# Fitting a minibinder to a STAS domain

How can a small protein cover greasy side chains while satisfying the polar groups among them? The target, a STAS domain-containing protein from Flavobacteriaceae, poses this problem across a site made mostly of helices and loops, where hydrocarbon lies beside amides, charges and exposed backbone.

Target sequence: MKLIITGKDQEYKVEGSLIKMHIRDFKKEFNNVFEKENELTINLNGLTAIDNQGVAAIAQLHNEALSKNIKLTVIGFNNKGLPNRLGIHKIA

Starting minibinder, 92 residues long: MSEEEKKAERQIESLLLALRIMLGTPGLTPEDAIEKVSSKEFQKELKDALKNLKNPEKAVNEFIEIIKEYYDMGKLSEEEFEKLVKEIRKAQ

Co-folded model of the target and the binder:
Amino acid sequence: MKLIITGKDQEYKVEGSLIKMHIRDFKKEFNNVFEKENELTINLNGLTAIDNQGVAAIAQLHNEALSKNIKLTVIGFNNKGLPNRLGIHKIA
Amino acid sequence: MSEEEKKAERQIESLLLALRIMLGTPGLTPEDAIEKVSSKEFQKELKDALKNLKNPEKAVNEFIEIIKEYYDMGKLSEEEFEKLVKEIRKAQ
Repeated sequence: MKLIITGKDQEYKVEGSLIKMHIRDFKKEFNNVFEKENELTINLNGLTAIDNQGVAAIAQLHNEALSKNIKLTVIGFNNKGLPNRLGIHKIA
Repeated sequence: MSEEEKKAERQIESLLLALRIMLGTPGLTPEDAIEKVSSKEFQKELKDALKNLKNPEKAVNEFIEIIKEYYDMGKLSEEEFEKLVKEIRKAQ
């Protein structure tokens, strides 16, 4: 089970598995991202597995972005994006 | 808006995102979403956030709207829909 994260042009593609064993690596990958970017997209289209810790890690990152006034958009292969009070993210 | 209310609003947005990920990610089942929503951690975070909002009913309705969206798409049985709604209302 692998987690692969690649970033380009303010978009981070999260591919493979994001489960309990990957949370440390996920958080490490995004550790300094808010120092460089005032806006970014997390693309979940490549995820094949996620557990409760994986969901919590994404939610924690989202909460941190909001607290820093950073626009974080989450997209993926689910339906239309979440209605957002800030209007900045969707989950496809 | 007070700082505690702003923090609660951010938490609601992040919990809404978590719900959409649980319901919209292929490979996750409605049973996985029910387990997450009924968890002590999710319930505590939701209850704490709702306490600090001016209009907690509006926030609860946003969660229910997401659940109904997936029910209307045929992704939830009637029993699964009712169980998710019940768990959300339990936090009020």

All structures here are models, and their consequences for binding are computed estimates that no experiment has checked. Each trial makes one mutation in the current lead, initially the starting design, and is judged against that lead.

1. What does E13Y do in the binder's first helix, where Glu13 forms a salt bridge with target Arg85? The mutation is computed to be strongly unfavorable and is dropped. No reliable bound arrangement emerges, so a poor fit for the bulky ring is only an inference.

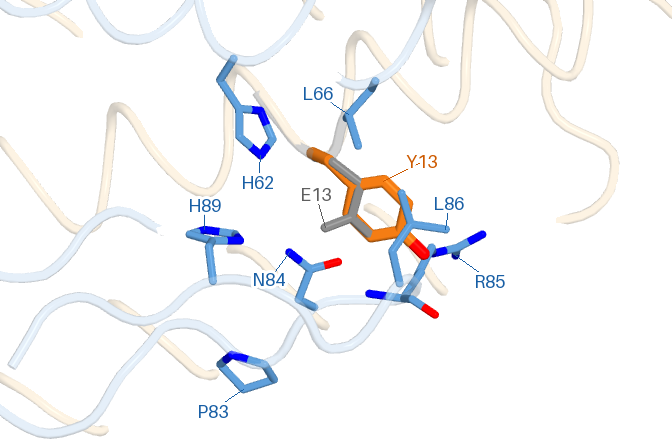
E13Y is overlaid on the lead's pose, with the old side chain gray, the new one orange, and target residues including His62, Leu66 and Arg85 blue. In every panel, a dashed line is a polar contact in that particular model; the discussion ignores those that don't recur across predictions.

2. How does E13Q fare, swapping that same partner of target Arg85 for an uncharged amide? It is computed to be neutral, and the lead stands. The binder shifts, and Gln13 only grazes target His62 and Leu66. The salt bridge appears dispensable, which suggests that tyrosine's problem is its size or shape.

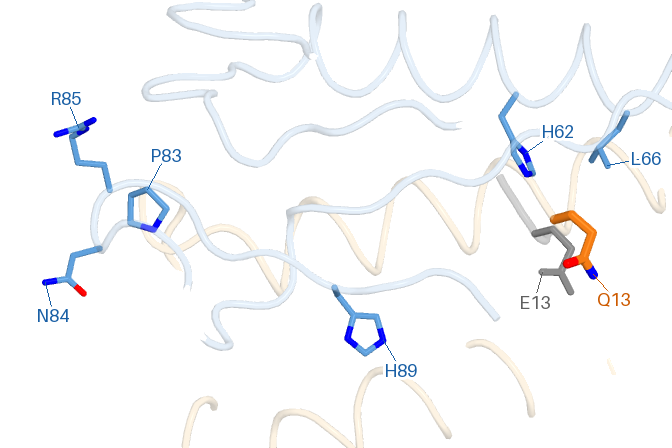
E13Q is shown with target His62, Leu66 and Arg85.

3. Binder Thr25 sits in a loop against target Ile50, so what follows from T25H? The change is computed to be strongly favorable, and this variant becomes the current lead. His25 hydrogen-bonds to the backbone of target Leu47 and lies against Leu47, Thr48, Ala49, Ile50 and Phe77. Its flat, polar ring probably suits a surface that mixes hydrocarbon with available backbone groups.

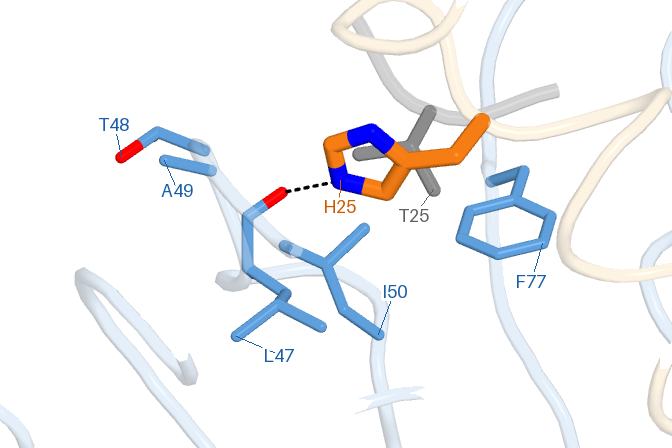
T25H appears beside target Leu47 through Ile50 and Phe77.

4. What happens when K36F replaces Lys36, which touches target Asn52 from the binder's second helix? This mutation is computed to be favorable and is carried forward. Phe36 still meets Asn52 and also reaches target Val55, plausibly shielding more nonpolar surface from water.

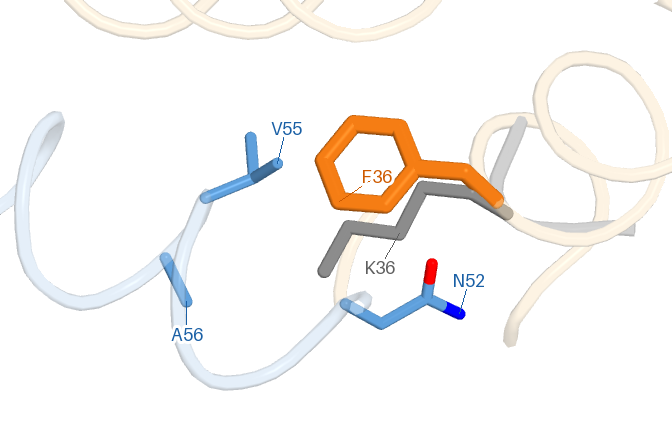
K36F is drawn with target Asn52, Val55 and Ala56.

5. Gly24 ends the binder's first helix and just brushes target Phe77 and Leu82, so what does G24L change? The computed effect is negligible, and glycine stays. Leu24 rests on target Phe77 and Leu86, but binder Pro26 loses Phe77, so gain and loss may cancel.

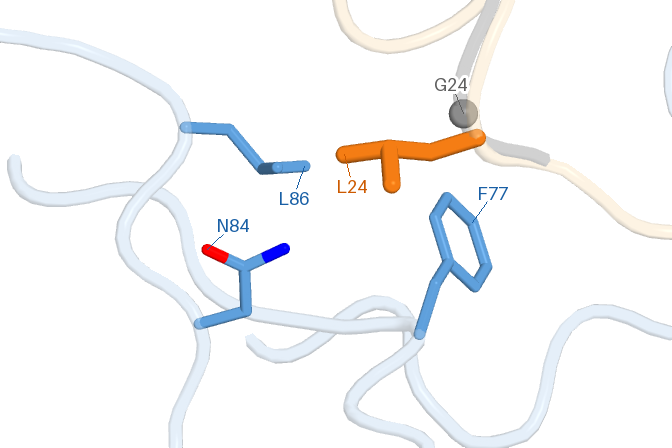
G24L is shown near target Phe77, Asn84 and Leu86.

6. What about P26E, at the binder loop proline that leans on target Phe77? The variant is computed to be level with the current lead and is set aside. Glu26 meets target Asn79 instead. Binder His25 gains a backbone hydrogen bond with target Phe77 but leaves Thr48, while binder Met73 reaches target Leu82. The rearranged contacts seem roughly equivalent.

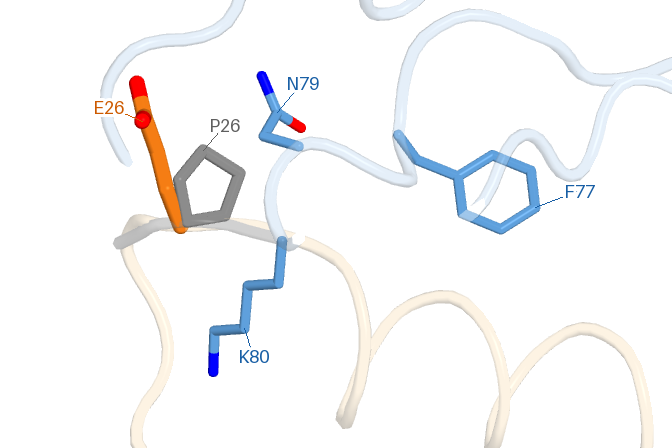
P26E appears with target Phe77, Asn79 and Lys80.

7. How does K75R play out in another binder loop, where Lys75 has no lasting target contact? It is computed to be neutral and is not kept. Arg75 touches target Leu82, but an added contact apparently need not improve predicted binding.

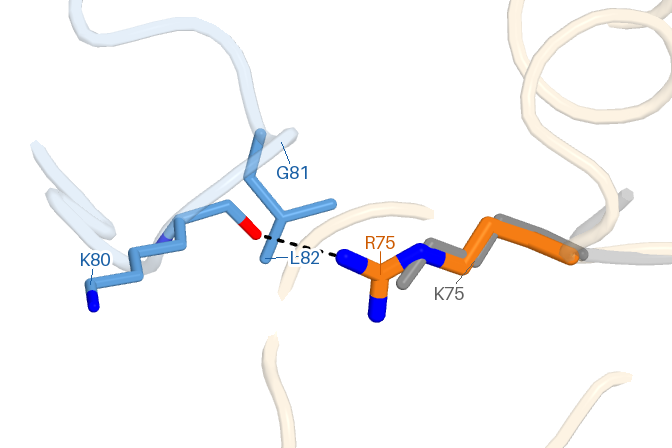
K75R is drawn beside target Lys80, Gly81 and Leu82.

8. What comes of S14W, given that Ser14 in the binder's first helix touches target Ala59 and Asn63 and hydrogen-bonds to His62 and the Asn63 backbone? The result is computed to be strongly unfavorable, so serine remains. The variant cannot be placed on the target with confidence. Tryptophan likely crowds a close approach between helices while removing a useful hydroxyl.

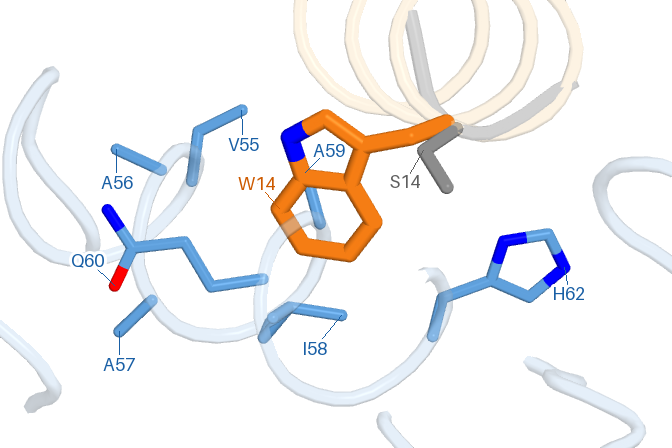
S14W is overlaid on the lead's pose near target Val55, Ala59 and His62.

9. Where does L28Y take the design, changing a binder loop leucine that rests on target Ile50? Computed to be strongly unfavorable, it is discarded. Tyr28 hydrogen-bonds to the backbone of target Ile50, Asp51 and Asn52 and touches Ile50, Asp51 and Val55. However, binder His25 loses its hold on target Leu47, and binder Arg10 its backbone hydrogen bond to target Asn63. Accommodating tyrosine may cost more elsewhere than it earns locally.

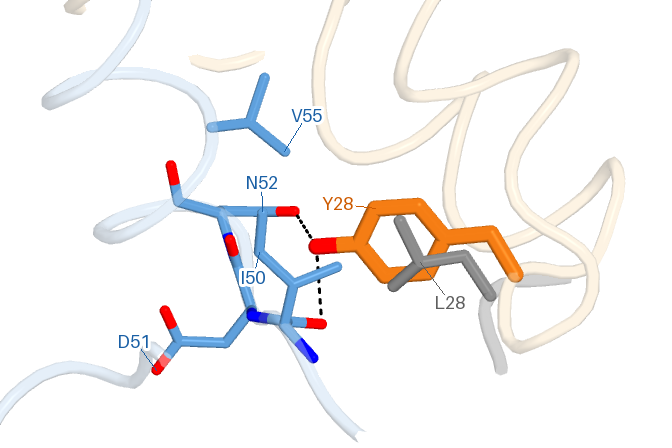
L28Y is shown with target Ile50, Asp51, Asn52 and Val55.

10. Val37 in the binder's second helix makes no consistent target contact, so what is the effect of V37F? Essentially none is computed, and valine stays. Phe37 does not engage the target either. Binder Ser14 loses target Ala59 and binder Pro26 loses target Phe77, apparently at little cost.

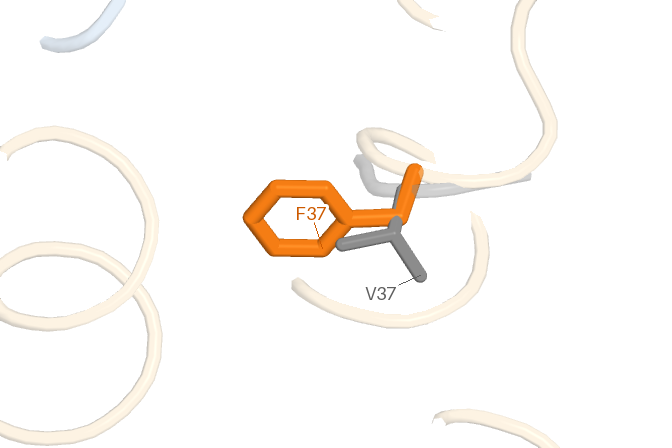
V37F is shown with no target residue near enough to draw.

11. What if I21H replaces Ile21, which nestles against target Val55 and Ile58 from the binder's first helix? This is computed to be strongly unfavorable, and isoleucine is retained. The model gives no trustworthy complex. A likely cause is that histidine's polar nitrogens must shed water without finding partners in this greasy patch.

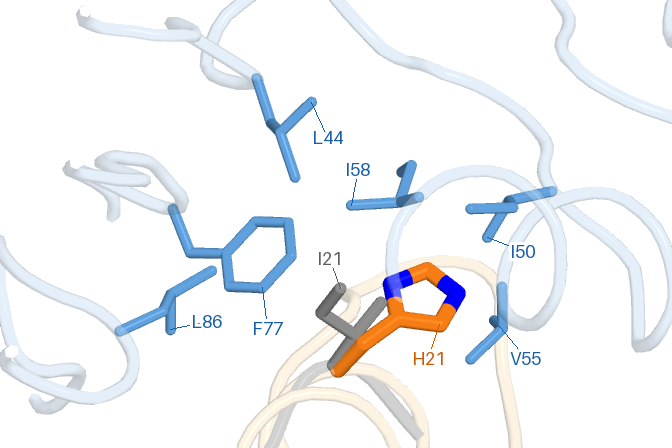
I21H is overlaid on the lead's pose among target Leu44, Val55, Ile58 and Phe77.

12. How does A18L turn out on the same binder helix, where Ala18 lightly touches target Val55 and Ala59? The mutation is computed to be strongly unfavorable and is left behind. No dependable binding geometry results. Alanine's light contact may reflect a gap that holds a methyl group but cannot take leucine.

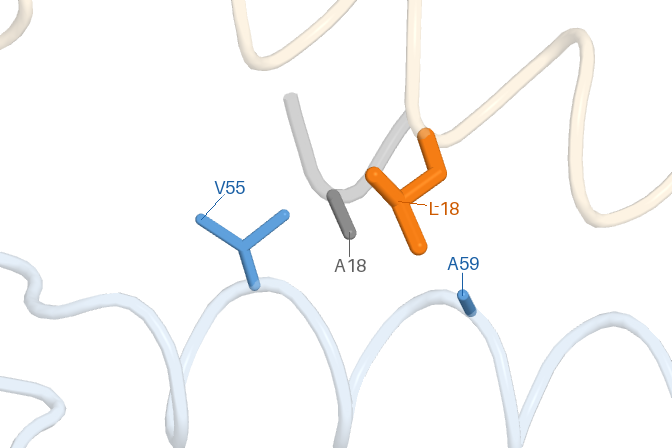
A18L appears opposite target Val55 and Ala59.

13. What does E13Q do in the current lead, where binder Glu13 now only skims target His62, Leu66 and Ile88? Again it is computed to be neutral, and glutamate stays. Gln13 makes glancing contact with target His62, Leu66 and Lys90, consistent with charge mattering little here.

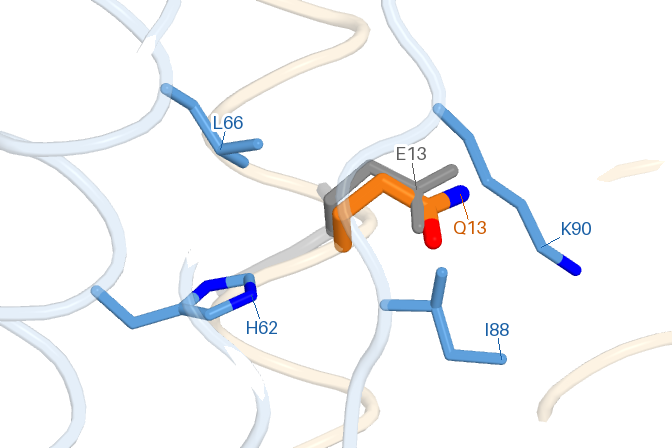
E13Q is drawn with target His62, Leu66, Ile88 and Lys90.

14. What about R10Y in the binder's first helix, where Arg10 lies along target Leu66 and Ser67 and makes a backbone hydrogen bond to Asn63? The computed outcome is about even, leaving the lead unchanged. Tyr10 preserves these interactions, although binder Leu17 loses target Leu86. The ring can presumably stand in for arginine's hydrocarbon stem, and the backbone bond needs neither side chain.

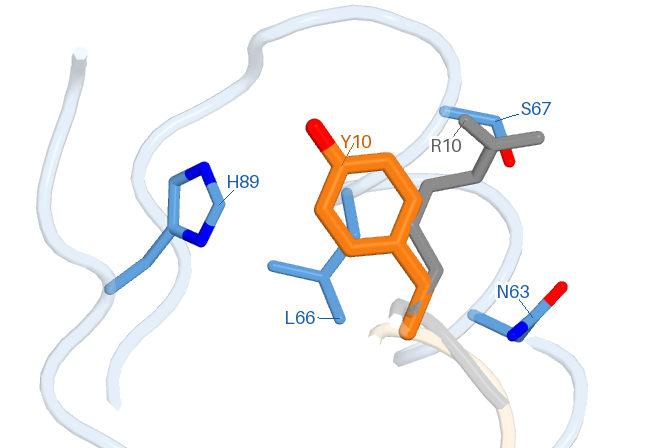
R10Y is shown beside target Asn63, Leu66 and Ser67.

15. What follows from H25I, when binder His25 hydrogen-bonds to the backbone of target Leu47 and contacts Leu47, Thr48, Ile50 and Phe77? The swap is computed to be unfavorable, so histidine remains. The binder moves, Ile25 keeps only Ile50 and Phe77, and binder Pro26 slips off Phe77. Like threonine, isoleucine probably lacks the combination of a flat face and a well-placed hydrogen-bonding group.

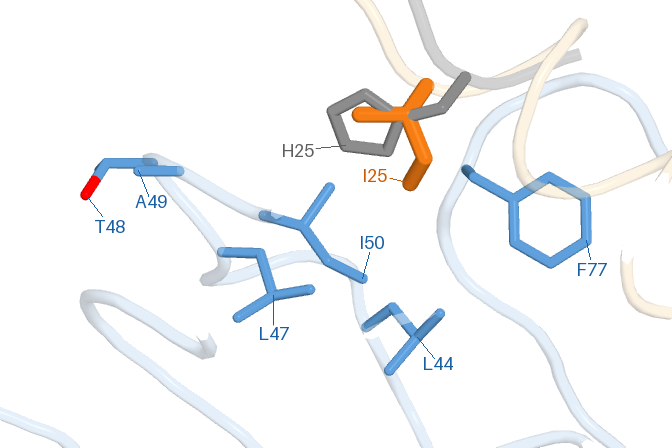
H25I appears with target Leu47, Thr48, Ile50 and Phe77.

16. Binder Gly27 lies in the same loop without a regular target partner, so how does G27L fare? It is computed to be favorable and joins the current lead. Leu27 covers target Leu47 through Ile50 as the binder repositions. Binder His25 leaves Leu47 to hydrogen-bond with the backbone of target Leu44, binder Arg20 reaches target Phe77, and binder Gly24 pairs backbones with target Asn78, while binder Leu17 loses target Leu86. Both the added packing and the new seating may contribute.

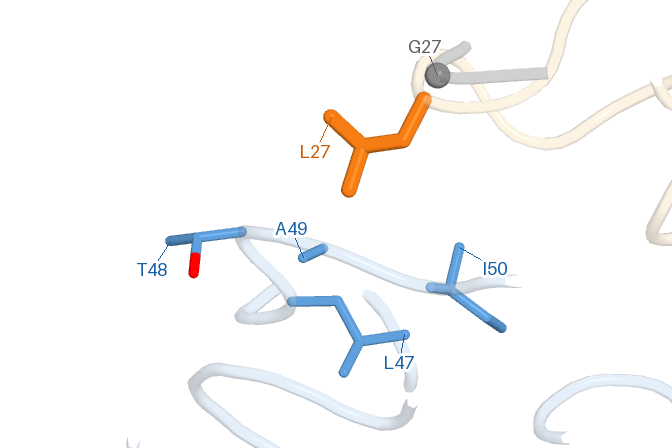
G27L is drawn alongside target Leu47, Thr48, Ala49 and Ile50.

17. What does L27W bring, replacing the binder leucine that spans target Leu47 through Ile50? The change is computed to be unfavorable, and leucine is kept. Trp27 hydrogen-bonds to the Leu47 backbone but rests only on Thr48, while binder His25 regains target Ile50. The rigid ring probably follows this loop less closely than leucine does.

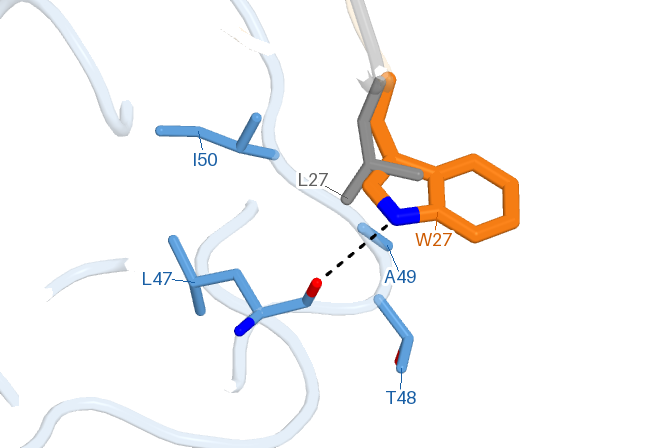
L27W is shown with target Leu47, Thr48, Ala49 and Ile50.

The best design of the series carries T25H, K36F and G27L. Together they are computed to be strongly favorable relative to the start, and the interface is modeled with confidence.

Its sequence: MSEEEKKAERQIESLLLALRIMLGHPLLTPEDAIEFVSSKEFQKELKDALKNLKNPEKAVNEFIEIIKEYYDMGKLSEEEFEKLVKEIRKAQ

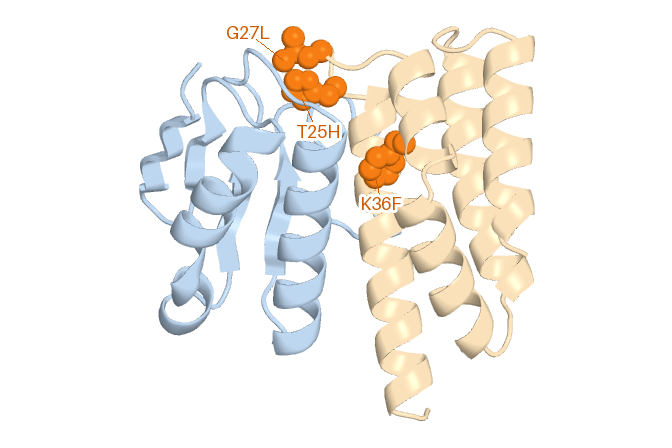
The whole complex shows the target in pale blue and the binder in pale orange, with His25, Leu27 and Phe36 of the binder as orange spheres.

What, then, does this target want? Along the binder's first helix, the predictions favor a small hydrogen-bonding Ser14 facing target His62 and Asn63, a compact Ala18, and a hydrophobic Ile21 against target Leu44, Val55 and Phe77. In the following loop, they favor the polar ring of His25, which can both pack and bond to target backbone, with aliphatic Leu27 and Leu28 covering the target loop around Ile50. On the second helix, nonpolar Phe36 is preferred to lysine beside target Asn52 and Val55.

Binder positions 10, 24, 26, 37 and 75 tolerate the mutations tried, and position 13 does not appear to need its charge. The predictions argue against bulk at positions 13, 14 and 18, a polar ring at 21, and large aromatics at 27 and 28, even when those aromatics add hydrogen bonds.